# A nanobody against a RecJ OB domain-containing protein

The starting design is a nanobody whose CDR3 loop lies along a strand of its target, a RecJ OB domain-containing protein from unclassified Candidatus Omnitrophota. All structures and binding outcomes here are computed; none has been measured.

Target sequence, possibly a single domain: MEITDFLLSDYASVDNNGKFTLVGAGFTEIAAKQLPFVHPIMYIFIRLGVTQQDIGQNRLEFLIIGEKGQIFRAEMNVTVKGHSQRLKYIPITSQILNLKFNYPGEYDIELRINGKIHKCQTLSIKQILNKKT

Starting nanobody: QVQLQESGGGLVQAGGSLRLSCAASGNILSNNPAGWYRQAPGKEREFVASINRDGSTNYADSVKGRFTISRDNAKNTVYLQMNSLKPEDTAVYYCAVLAGLIPDDDITIDYWGQGTQVTVSS

Numbering is sequential along each chain, with no antibody scheme. Binder D106, T108, D110 and W112 form backbone hydrogen bonds with target K81, T79, N77 and E75, respectively. Between them, binder I107, I109 and Y111 rest on a largely nonpolar surface that includes target M76, V80, I90 and I92. The binder's N-terminal Q1 and Q3 hold on around target R73.

Each candidate carries substitutions made in the incumbent, the best binder so far.

## The paired strand and its surroundings

Binder I102 and I107 touch target I90, and I107 also meets target V80. Binder T108 pairs with target T79, while binder Y111 lies on target M76 and S94. What are I102->F, I107->T, T108->F and Y111->W together likely to do to binding?

Likely diminish it greatly. The candidate cannot be placed reliably on the target, so there are no contacts to show which substitution is responsible.

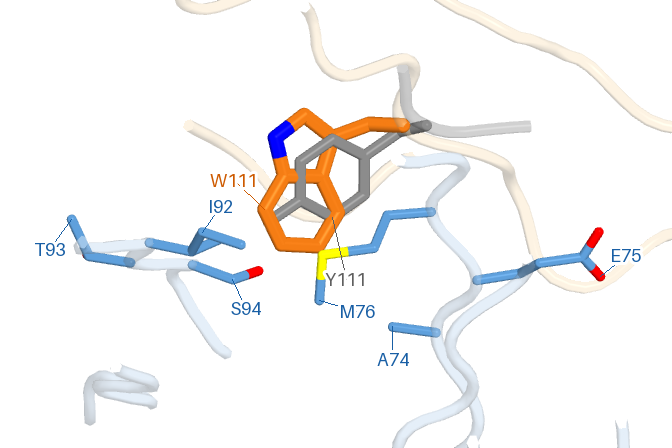
Y111->W is shown with the old side chain in gray, the new in orange, and target residues including M76, I92 and S94 in blue. In every panel, a dashed line is a polar contact in that particular model; the text counts only contacts that most of the models share.

Binder T108 meets target T79 through its backbone, and binder Y111 adds to its packing a hydrogen bond with the backbone of target T93. Is T108->N with Y111->W a predicted improvement or a regression?

Neither; it performs on par, and the incumbent stays. Binder N108 keeps the pairing, and W111 covers target M76, I92 and S94. Another large aromatic ring seems acceptable here, so tryptophan alone probably does not explain the previous loss.

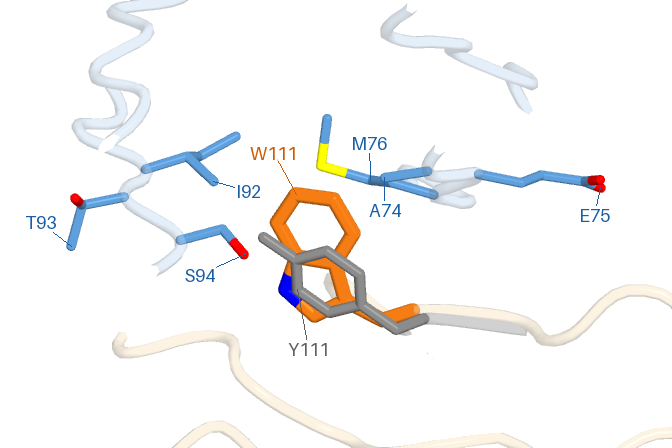
Y111->W appears beside target M76, I92, T93 and S94.

Binder G26, in CDR1, grazes target Q95 and L97. Binder D106 and D110 pair with target K81 and N77, and binder Y111 sits on target M76. Can a candidate with G26->W, D106->E, D110->Y and Y111->H out-bind the incumbent?

No, it is predicted to fall far short. No dependable pose emerges, and the effects of the substitutions cannot be separated.

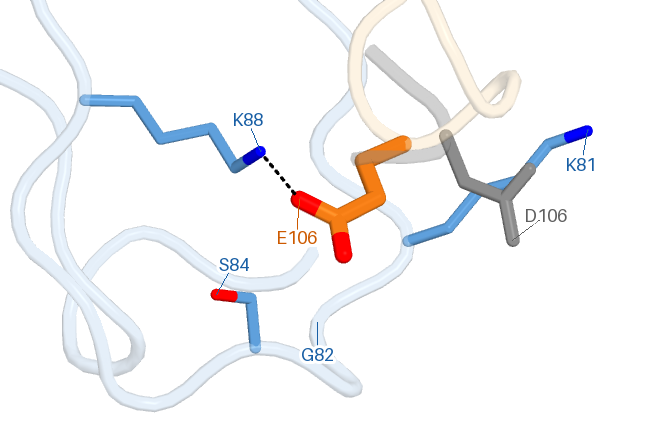
D106->E is shown near target K81, G82, S84 and K88.

Binder D105 forms a salt bridge with target K88, while binder D110 pairs with target N77. How are D105->R and D110->G likely to affect binding?

They likely weaken it sharply, leaving the binder's position uncertain. Arginine would bring a positive charge near a lysine, and glycine tends to loosen strands; either could contribute.

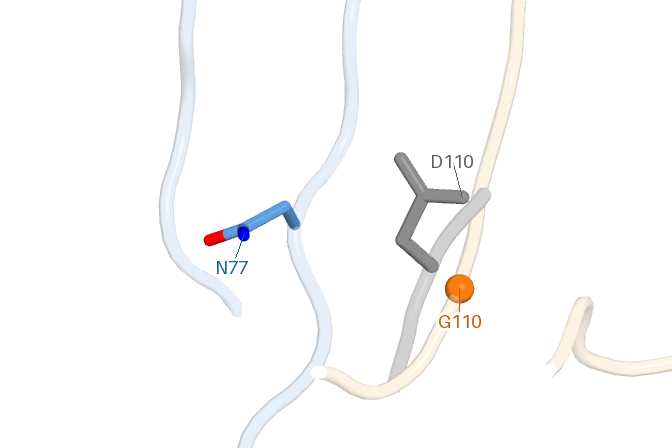
D110->G is shown with target N77.

The ring of binder Y111 lies against target M76 and S94. For binding, is Y111->K alone a step forward or back?

A large predicted step back, with no trustworthy pose. A flexible, charged lysine probably cannot replace a broad ring on this surface.

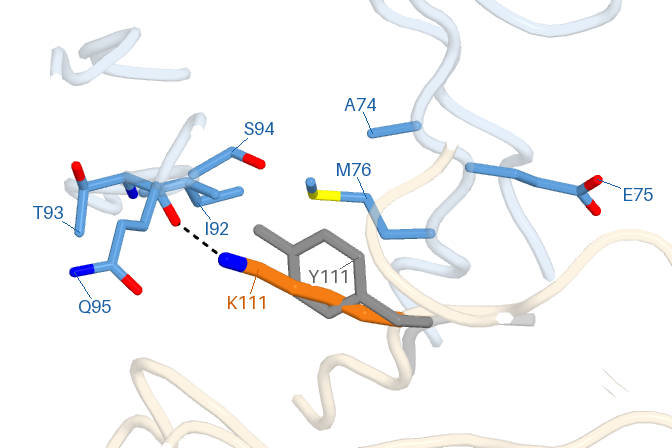
Y111->K appears among target M76, I92, T93, S94 and Q95.

## The CDR3 tip and its flanks

Binder I102 leans on target I90. Can I102->P out-bind the incumbent?

Yes, it is predicted to, and P102 is carried forward. The proline touches target N16, while binder I107 gains contact with target K88 and binder I109 with target V78. Proline restricts the backbone, which may favor a turn that seats the neighboring strand better.

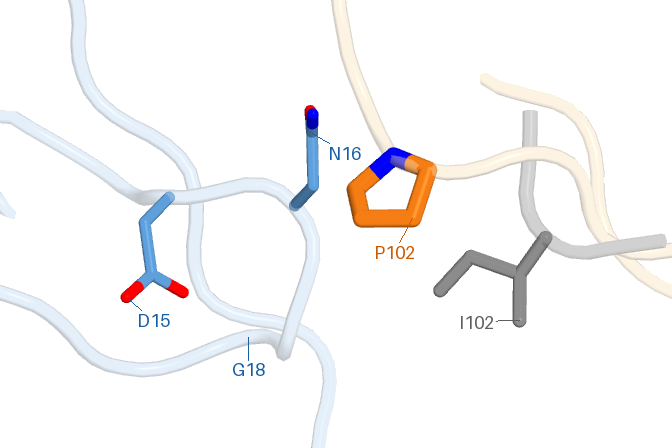
I102->P is shown near target D15, N16 and G18, with the earlier binder laid onto the candidate's pose.

Binder D106 now bridges to target K88 as well as pairing with target K81. Binder G26 still skims target Q95 and L97, binder D110 pairs with target N77, and binder Y111 contacts target M76 and T93. What are G26->Y, D106->E, D110->G and Y111->S likely to do to binding?

Likely reduce it severely. Binder E106 and G110 preserve the old bonds and Y26 reaches target A74, but binder S111 has no lasting contact. The pose shifts, with CDR1 gaining contacts as binder Q1 leaves target I71, F72 and L99. Losing the ring at 111 is a plausible cause, though it is not isolated here.

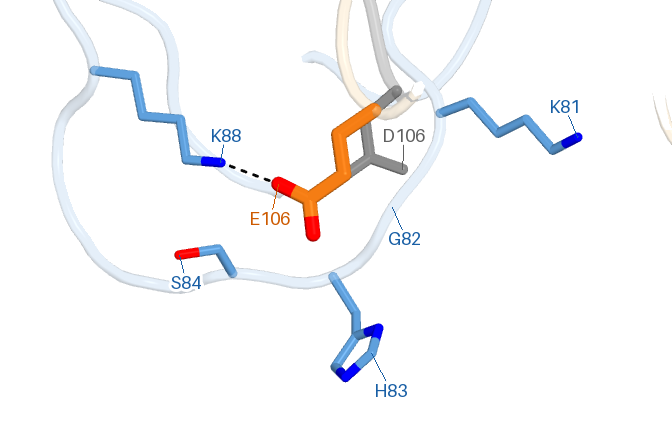
D106->E appears beside target K81, H83, S84 and K88.

Binder P103 has no steady partner, and binder D110 meets target N77 backbone to backbone. Is P103->F with D110->L an improvement or a regression in predicted binding?

An improvement, and both substitutions join the incumbent. Binder F103 nestles against target V14, N16, N17, G18, I90 and P91, while binder L110 keeps the pairing. The pose shifts: binder Q1 releases target I71, F72 and R73, and binder S25 bonds to target Q95. Binder R45 forms a salt bridge with target E75, although it also nears the like-charged target R73. Covering a new patch with an aromatic ring probably helps, but the leucine may share the credit.

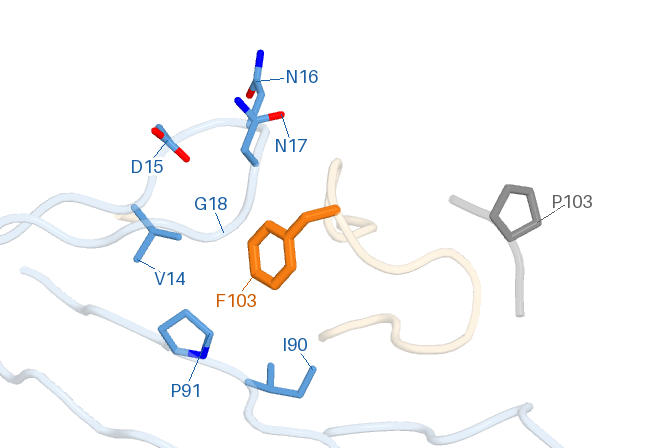
P103->F is shown with target V14, N16, G18, I90 and P91, the earlier binder being laid onto the candidate's pose.

## The base of CDR3

Binder L98 makes no persistent contact with the target. Can L98->D bind more tightly than the incumbent?

No, it is predicted to fall short. Binder D98 also lacks a steady partner. Target I90 trades binder F103 for binder L101, and binder Y111 settles onto target M76. These small changes do not clearly explain the loss.

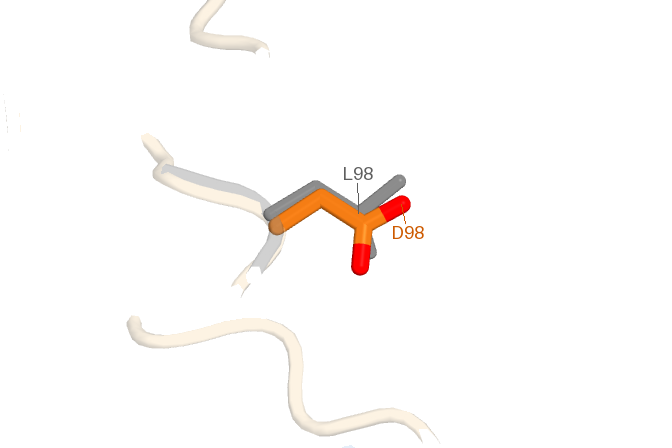
L98->D is shown with no target residue close enough to draw.

In the incumbent's present pose, binder Y111 only brushes target E75 and M76. What is Y111->R likely to do to binding?

Likely diminish it greatly, and no convincing pose is found. As with lysine, a long, positively charged side chain seems a poor replacement for the ring. The light contacts alone would not suggest so large an effect.

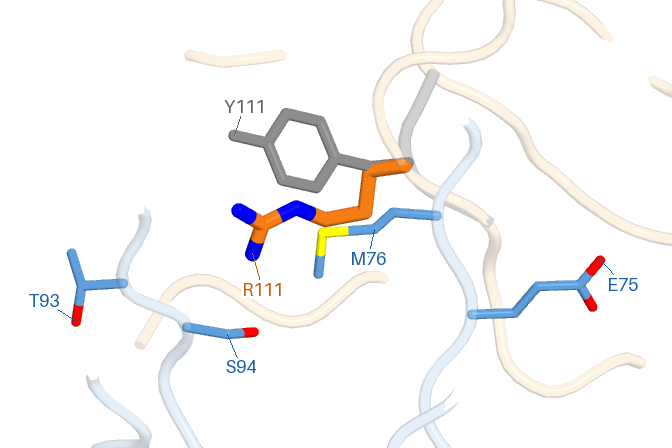
Y111->R is laid onto the earlier design's pose, near target E75, M76, T93 and S94.

## Opposite target K88 and N77

Binder L98 and A99 have no stable target contacts. Binder D104 touches target I90 and forms a salt bridge with target K88, while binder L110 pairs with target N77. Do L98->D, A99->V, D104->Y and L110->R amount to a gain or a loss in binding?

A predicted gain, and all four are carried forward. Binder Y104 lies against target K88 and hydrogen-bonds to the backbone of target Y89. Binder R110 keeps the pairing, while D98 and V99 still lack steady partners. Binder L101, Y111 and W112 gain contacts with target I90, M76 and N77, respectively, as binder F103 loses target N16 and I90. No single substitution can claim the gain, and L98->D, unfavorable alone, may be either offset or better accommodated here.

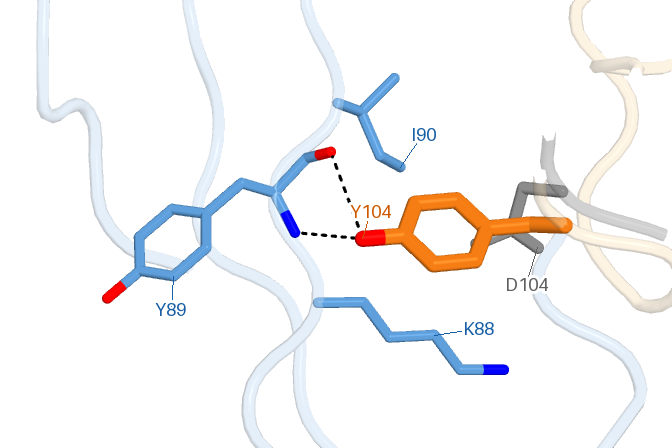
D104->Y appears beside target K88, Y89 and I90.

Binder Y104 rests on target K88 and bonds to the backbone of target Y89. Can Y104->W out-bind the incumbent?

No, the prediction is a tie, so tyrosine stays. Tryptophan makes the same contacts, and its extra bulk appears to add nothing.

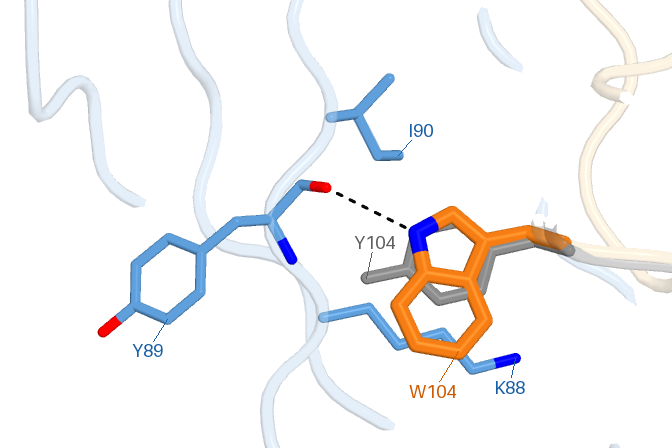
Y104->W is shown with target K88, Y89 and I90.

Binder I109 touches target M76 and I92, while binder Y104 engages target K88 and Y89. What are Y104->D and I109->V likely to do to binding?

Likely nothing, and the incumbent remains. Binder D104 restores the salt bridge with target K88, and the shorter binder V109 keeps target M76 but loses target I92. Binder F103 and I107 pick up target N16 and V80, respectively. Lysine has both a nonpolar stem and a charged tip, which may let it suit a ring or an acid, although the two substitutions could also be cancelling out.

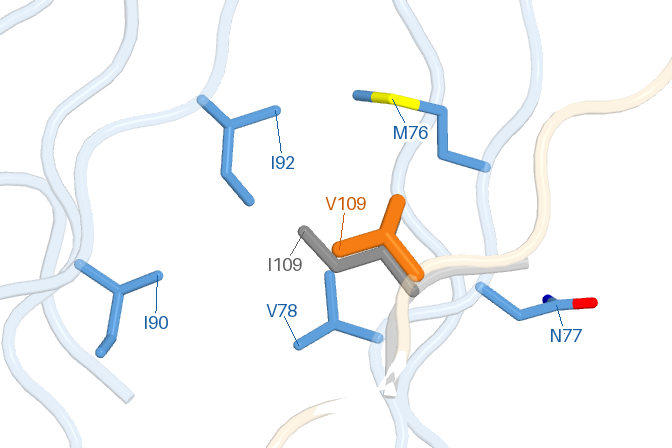
I109->V appears among target M76, V78, I90 and I92.

Binder T108 and R110 pair with the backbone of target T79 and N77. Is T108->V with R110->L an improvement or a regression?

A large regression in predicted binding. Both pairings survive, and binder V108, L110 and I107 add packing against target K81, N77 and V80, respectively, so the contacts do not explain it. This polar face of the target strand may be poorly suited to two nonpolar neighbors.

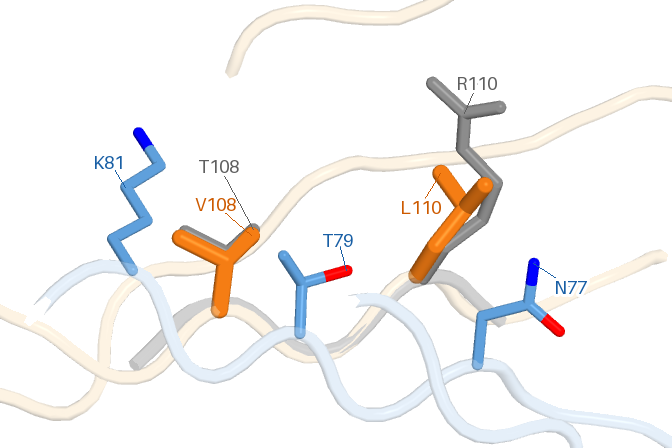
T108->V and R110->L are shown opposite target N77, T79 and K81.

Starting from those same backbone bonds to target T79 and N77, can T108->H with R110->Y out-bind the incumbent?

No, it is expected to bind far more weakly. The pairing again holds, and binder Y110 lies across target N77 and T79, leaving no evident cause in the contacts. This candidate and the previous one both remove threonine and arginine, suggesting that at least one of them matters.

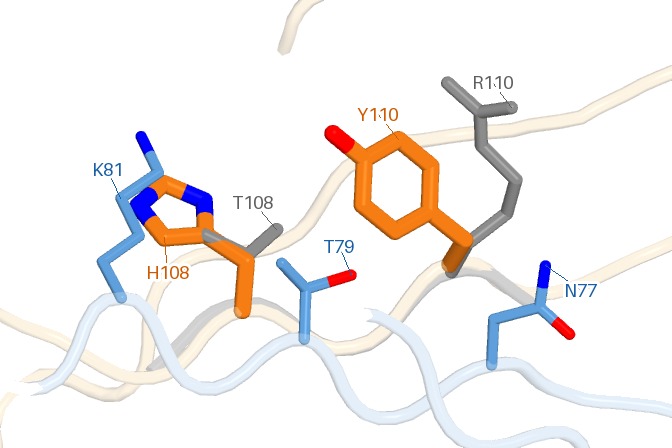
T108->H and R110->Y appear beside target N77, T79 and K81.

## The whole interface

The best design carries L98->D, A99->V, I102->P, P103->F, D104->Y and D110->R relative to the start. It is predicted to bind far better than the starting nanobody, and its interface is modelled with confidence.

Final nanobody: QVQLQESGGGLVQAGGSLRLSCAASGNILSNNPAGWYRQAPGKEREFVASINRDGSTNYADSVKGRFTISRDNAKNTVYLQMNSLKPEDTAVYYCAVDVGLPFYDDITIRYWGQGTQVTVSS

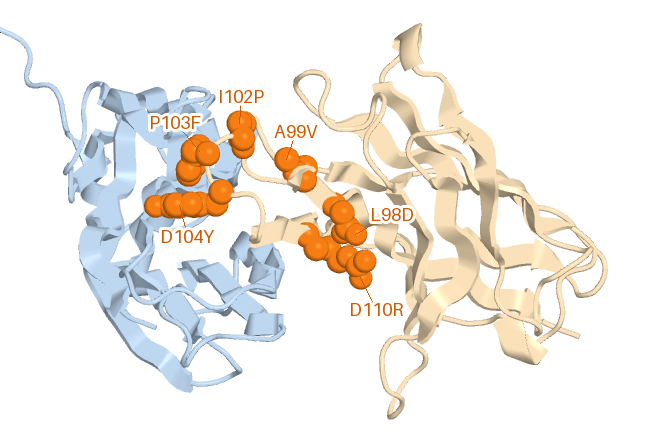
The final complex shows the target in pale blue and the binder in pale orange, with side chains that differ from the start as orange spheres.

The predictions favor a CDR3 that pairs with the target strand from E75 to K81 through binder positions 106, 108, 110 and 112. Between these, nonpolar side chains at binder 107 and 109 cover target I90, M76 and I92. Binder 111 does best with a large aromatic ring, either tyrosine or apparently tryptophan.

At the binder's loop tip, they favor proline at 102 and, with less direct evidence, phenylalanine at 103 against target V14, N17, G18 and P91. Binder 104 appears to accept a ring or an acid beside target K88. In the best design, binder D106 and R45 supply salt bridges to target K88 and E75.

The predictions argue against lysine or arginine at binder 111, L98->D on its own, and replacing binder T108 and R110 together with nonpolar or ring-bearing residues. Glycine at binder 110 is also suspect, though it appears only in combinations. Extra contacts alone do not guarantee better predicted binding.